Side-chain replacements in a nanobody designed against a PknH-like domain

The starting design was a 122-residue nanobody modelled with all three CDR loops against its target, a PknH-like extracellular domain-containing protein from Mycobacteroides. Every structure and outcome described here was computed rather than measured.

Target sequence: MVVSPTYHQAVTRTVLSTVALLTAVALAGCSGTVEGQAVKPSASALGIRSINQVLPDITELAKVLGSPMKVGYPDGQPGGADILSGGFKGAEPAECVPVKLSGAQGTYQGARVKSAVVIEWETSTELKAFPRPFFSVQAAVVELGSHGDARDLYARASTLWQRCQGKTIVTHDVAVTGETFADNITQVSDAKGMLTAVDVQSAVGTSTSPNRYQRAFTAVSEYLVDVRVVNTAWRTGDSMNPDNAVAVAQLIASRISSPS

Starting nanobody: EVQLVESGGGVVQPGGSLRLSCAASGHMSSMYFMYWYRQAAGIERELIASISFLGATKYADSVKGRFTISRDNSENTMYLQMNSLRAEDTGLYYCVKEFFNPWKEDDITTVWGQGTLVTVSS

Here is the predicted structure of the unmutated complex.
Amino acid sequence: MVVSPTYHQAVTRTVLSTVALLTAVALAGCSGTVEGQAVKPSASALGIRSINQVLPDITELAKVLGSPMKVGYPDGQPGGADILSGGFKGAEPAECVPVKLSGAQGTYQGARVKSAVVIEWETSTELKAFPRPFFSVQAAVVELGSHGDARDLYARASTLWQRCQGKTIVTHDVAVTGETFADNITQVSDAKGMLTAVDVQSAVGTSTSPNRYQRAFTAVSEYLVDVRVVNTAWRTGDSMNPDNAVAVAQLIASRISSPS
Amino acid sequence: EVQLVESGGGVVQPGGSLRLSCAASGHMSSMYFMYWYRQAAGIERELIASISFLGATKYADSVKGRFTISRDNSENTMYLQMNSLRAEDTGLYYCVKEFFNPWKEDDITTVWGQGTLVTVSS
């Protein structure tokens, strides 16, 4: 049975006018421009104009980590796929490098990368007392062509990380001294849309204490969020939240999901 | 910006000791190496000691067993303890810090100090 076109037209026009006004109202916060023109309904007041806007500021990050933070290097300048890491040429097995490095190019092979950002934060040492915990935090955020692309890439990464569980990545010829590093991949988990692991890094042929990097990787909308956290000044008796990388990844994901 | 300032150079008799310091300002990355280089007159600079961000140390054979590199985590300072000094150890000593961008492996920042002079003579 067909409903009369006339009443559908009247309702459609009214609804379209209302939707258009909502779109125009969203323009009130953008650049100081006004309604009435074909301004992108990307909710310019609410949308992400540059990928680095999803990065938390140091105050937000300090609250999550319980330590004063500052921006390190790299400093969060946006770019394309070319800012993502190619890894170290001497690393074996090379296919597992994405588990130890946030923002490894291999993670995104064959994907359309629209934009990317990479950043390091570290605990501020400007003050008197030796701060604890003392963090190095690395993050990469990558925008793909679609939500489906991000979901598919997350699934691909989960399969890869699980195959790398228990493997050791050996990286040769690092620095002018020809150092060799070993990264043991442990505790790989894919739970509640968050891929996690622990990377235990040591210098081969030395008795130095290893670094223990927490890893977190997740997809949100068309974005991939990839985090790496280590406490480089851990002492006997200190506690460290085992979910620091997850907490940072969730903070970034919430900034992507929520209009700001 | 990272800046490096060496100190502790001077004149010392053979068999003596000196301790060089390298104070760094600024932090750019958790992945770094620190080095001591030395340069005698008319000779190319020699890498003599290194320490990695994991604390692993290496030495040139010419100084092994006599020199010790160390760092103070709380003051962002590196040291070179030089013992059993010889005339051949005379030269200008440079502190160097090397930072890596793990996302772009050819994006390496190297910072050199101004140097501190060590003279070993009777």

Numbering runs sequentially along each chain and follows no antibody scheme. The binder's F33, F53 and L54 gathered around target F181, while its S30 hydrogen-bonded to target E120 and S136. In CDR3, W103 lay among target residues including P74, L84 and V118.

The first candidate replaced E with D at position 98, in CDR3, and its predicted affinity declined. E98 had only grazed target A175 and V176, and the shorter aspartate, with the same charge, made no lasting contact.

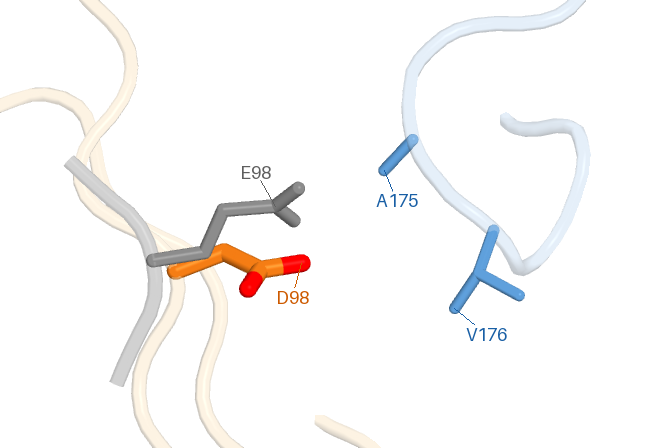
E to D at position 98 near target A175 and V176, with the old side chain gray, the new one orange and target residues blue. In every panel, a dashed line is a polar contact in that particular model; the text goes by what most predictions agree on, which may be fewer bonds.

When E to F at position 98 was introduced instead, binding was predicted to weaken. The variant could not be placed reliably on the target, so the effect of the aromatic ring on its neighbors was unclear.

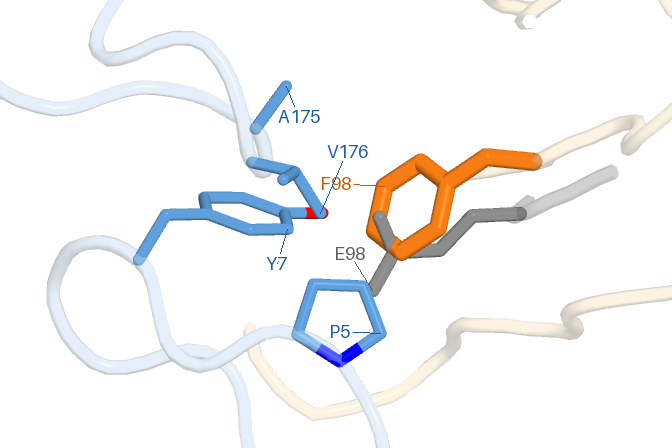
E to F at position 98, with target P5, Y7, A175 and V176.

Modelled binding strength for E to I at position 98 seemed lower than for the starting design. This branched hydrophobic residue also gave no dependable pose, and E98 stayed.

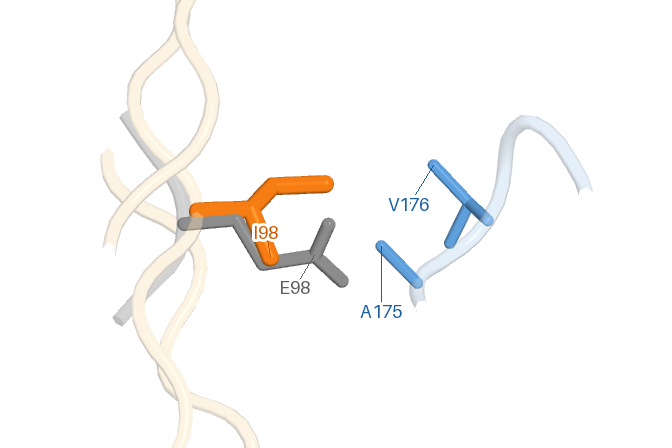
E to I at position 98, with target A175 and V176.

For N to M at position 101 with T to V at position 109, both in CDR3, predicted affinity held steady. Methionine rested on target Y73 as asparagine had, and neither residue at 109 kept a target contact. The pose shifted, with binder W103 gaining target Y73 but losing S102, G103 and Q138. Gains and losses may have offset each other, and neither replacement was kept.

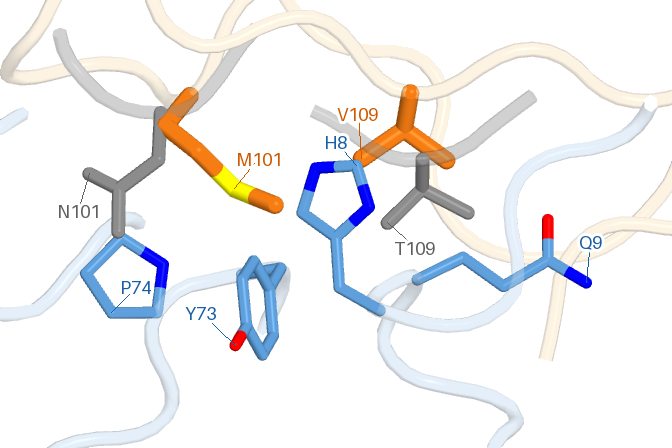
N to M at position 101 and T to V at position 109, with target H8, Q9, Y73 and P74.

With F to V at position 53 introduced into CDR2, binding was expected to weaken greatly. F53 had packed against target F181 and Q201, whereas the variant had no trustworthy pose. Valine was probably too small to stand in for one aromatic ring resting on another.

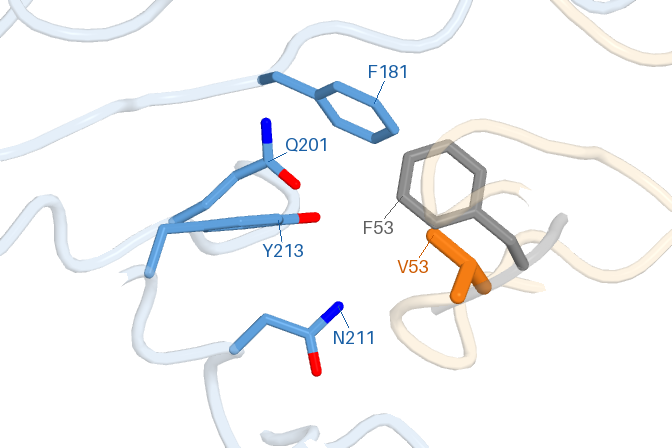
F to V at position 53, with target F181, Q201, N211 and Y213.

Computed binding for M to D at position 28 with D to R at position 107 looked weaker than for the starting design. M28, in CDR1, had brushed target E120 and E122, and D107, in CDR3, had hydrogen-bonded to target Y73. An acid beside two glutamates or the loss of that bond could have been responsible, but the pose was uncertain and neither replacement was tried alone.

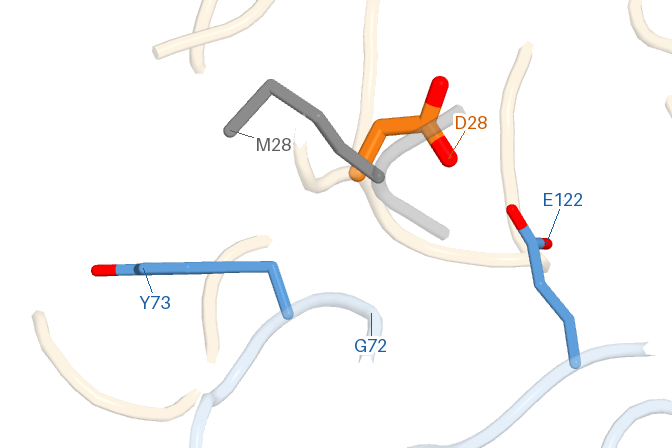
M to D at position 28, with target G72, Y73 and E122.

For S to D at position 30 with K to V at position 58, predicted affinity improved. In CDR1, where serine had bonded to target E120 and S136, aspartate hydrogen-bonded to S136, Q138 and Y213, touched V230 and formed a salt bridge with R228. In CDR2, valine leaned on target T177 in place of lysine's hydrogen bond to that residue's backbone. Framework E75 also gained a salt bridge to target R235, although binder R71 came close to that same positive charge. The pair was carried forward as the best design so far.

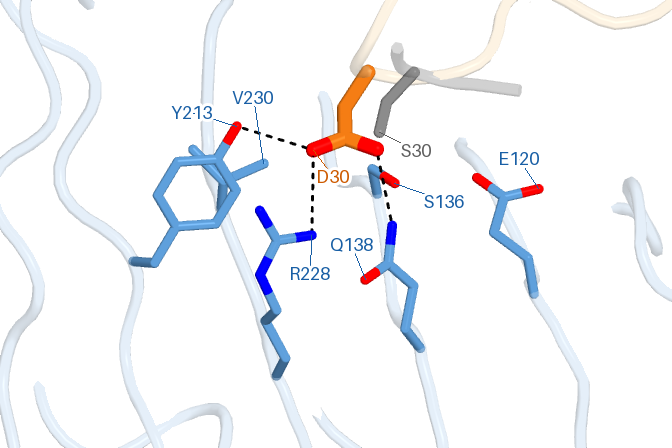
S to D at position 30, with target E120, S136, Q138, Y213, R228 and V230.

When M to W at position 31 and L to N at position 54 were introduced into that design, binding was predicted to weaken sharply. M31 had rested on target F88, and L54 on a patch including target F181, A203 and N211. No reliable pose emerged. Crowding by tryptophan and lost hydrophobic packing with asparagine were both plausible causes.

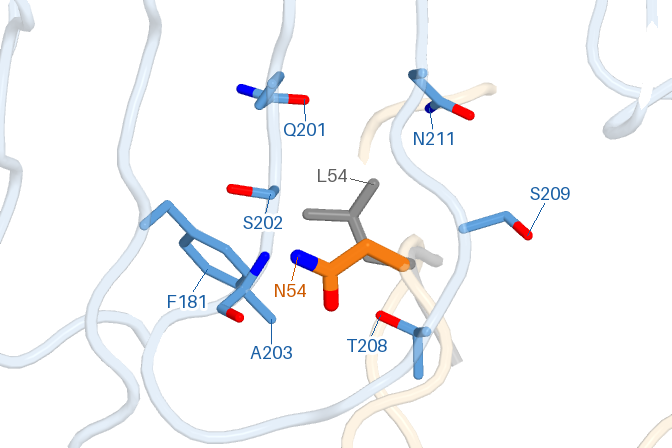
L to N at position 54, with the variant laid onto the earlier pose beside target F181, Q201, A203 and N211.

Modelled binding strength for D back to S at position 30 seemed far lower than for the best design so far. Serine kept only the hydrogen bond to target S136, and the salt bridges to target R228 and, from binder E75, to R235 disappeared. This single reversal isolated the value of D30.

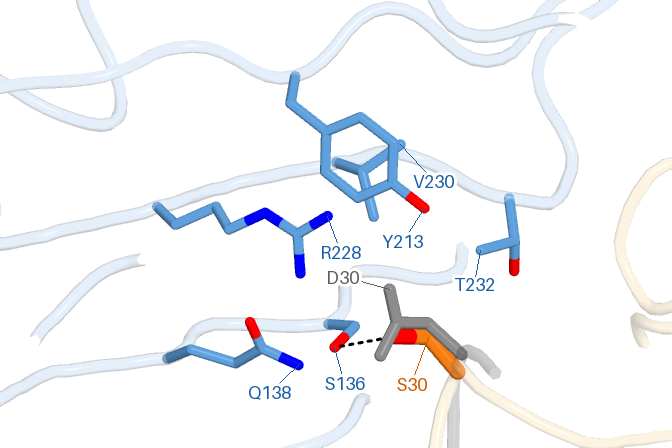
D to S at position 30, with target S136, Q138, Y213 and R228.

For D to N at position 30, predicted affinity declined steeply. The variant could not be positioned with confidence. Asparagine resembles aspartate in size and can hydrogen-bond, but it is neutral, which suggested that the negative charge facing target R228 mattered.

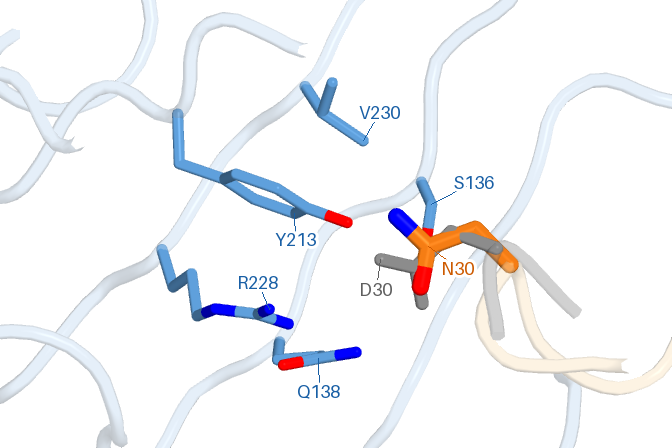
D to N at position 30, with the variant laid onto the earlier pose beside target S136, Q138, Y213 and R228.

When V to K at position 58 was introduced, binding was predicted to improve. In place of valine's simple contact with target T177, the restored lysine hydrogen-bonded to the T177 backbone and formed a salt bridge with target E179. A long, positive side chain appeared to suit this acidic spot. Binder L54 and W103 also picked up target P210 and L84, respectively. This candidate, with D30 and K58, became the best design so far.

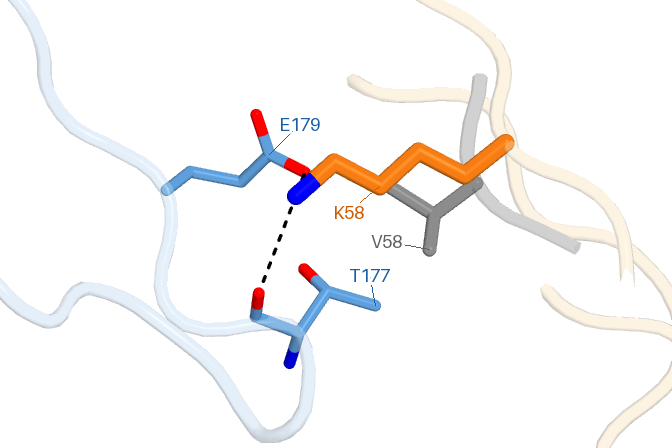
V to K at position 58, with target T177 and E179.

Computed binding strength for W to F at position 103 seemed higher than for the best design so far. Tryptophan had packed against target P74, L84, S85, V118 and Q138 and hydrogen-bonded to the S102 backbone. Phenylalanine gave up that bond but kept P74, V118 and Q138, added packing with S102, I119 and A139, and made a backbone hydrogen bond with S85. The neighboring binder P102 settled against target P74 and Q138. The smaller ring may have fitted this largely hydrophobic pocket more closely, and it was carried forward.

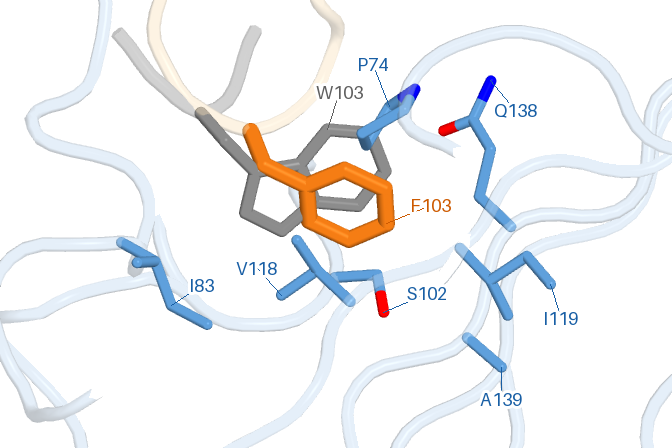
W to F at position 103, with target P74, S102, V118, I119, Q138 and A139.

For F to V at position 103, predicted affinity fell by a wide margin. Valine lost the pocket contacts and merely skimmed target Y73 and I83. The pose moved, and CDR1 lost backbone hydrogen bonds to target K70 and E122. Valine was probably too short to fill the pocket and hold the binder in place.

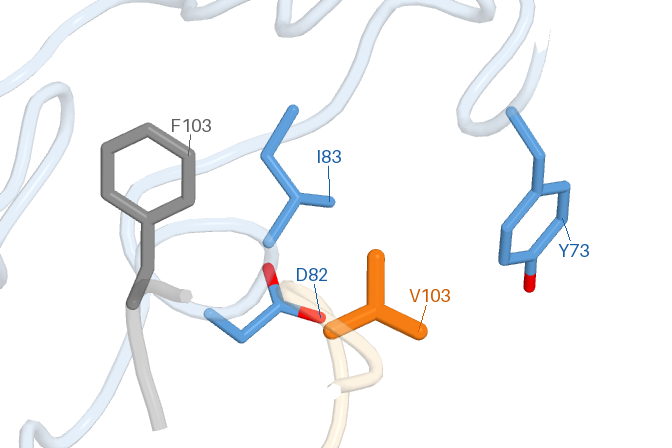
F to V at position 103, with the old binder laid onto the new pose beside target Y73, D82 and I83.

With P to L at position 102 introduced, binding was expected to weaken. Leucine kept proline's contact with target Q138 but traded P74 for E120, and binder D107 stopped packing against target Y73. Proline's rigid ring may have helped shape CDR3, and an acidic glutamate was probably a poorer partner for a hydrophobic side chain.

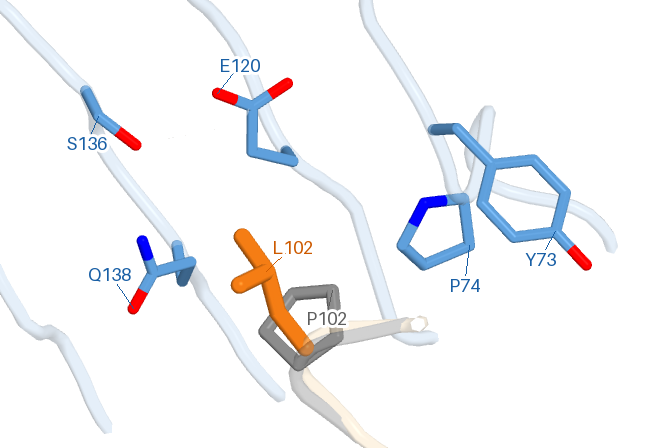
P to L at position 102, with target Y73, P74, E120, S136 and Q138.

Modelled binding for E to W at position 98 looked far weaker than for the best design so far. Tryptophan packed against target V176, which glutamate had hardly reached, while binder E75 lost its salt bridge to target R235. The local contacts did not explain why glutamate outranked D, F, I and W here.

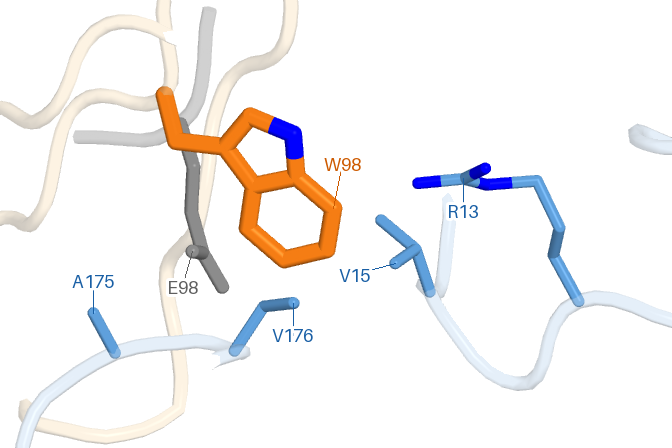
E to W at position 98, with target R13, V15, A175 and V176.

For H to K at position 27, in CDR1, predicted affinity declined greatly. Histidine had lain against target G72 and Y73 and hydrogen-bonded to E122, whereas lysine only grazed G72. Binder G26, M28 and S29 also lost contacts with target K70, F134 and E122, respectively. The compact ring apparently supported this stretch of loop in a way that flexible lysine could not.

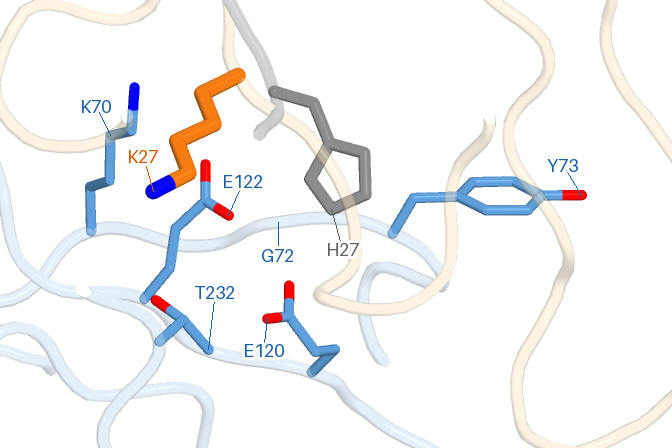
H to K at position 27, with target K70, G72, Y73, E120 and E122.

The best design overall carried S to D at position 30 and W to F at position 103, with the original K58 restored. Its interface was modelled with confidence, and its predicted binding ranked far above that of the start.

Final nanobody: EVQLVESGGGVVQPGGSLRLSCAASGHMSDMYFMYWYRQAAGIERELIASISFLGATKYADSVKGRFTISRDNSENTMYLQMNSLRAEDTGLYYCVKEFFNPFKEDDITTVWGQGTLVTVSS

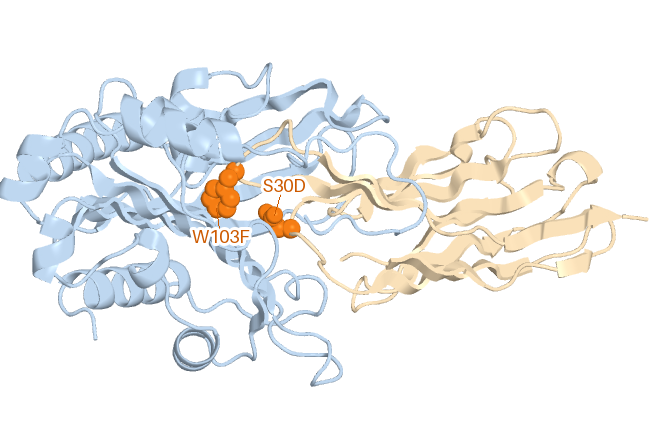
The whole final complex, with the target pale blue, the binder pale orange and the side chains that differ from the start as orange spheres.

Against this target, the predictions favored an aspartate at binder position 30, facing target R228 and the hydrogen-bonding groups around it, and an aromatic ring at 103, preferably phenylalanine, in the pocket lined by target P74, V118 and I119. They also favored lysine at 58 near target E179, phenylalanine at 53 against target F181, histidine at 27 beside target Y73 and E122, and proline at 102.

They disfavored removing the charge at 30, shrinking the rings at 53 or 103 to valine, and putting lysine at 27 or leucine at 102. They also disfavored every replacement tried for E98, even though it made little contact. The replacements at 28 and 107, and at 31 and 54, ranked lower as pairs, which argued for keeping the original residues without showing which of each pair mattered.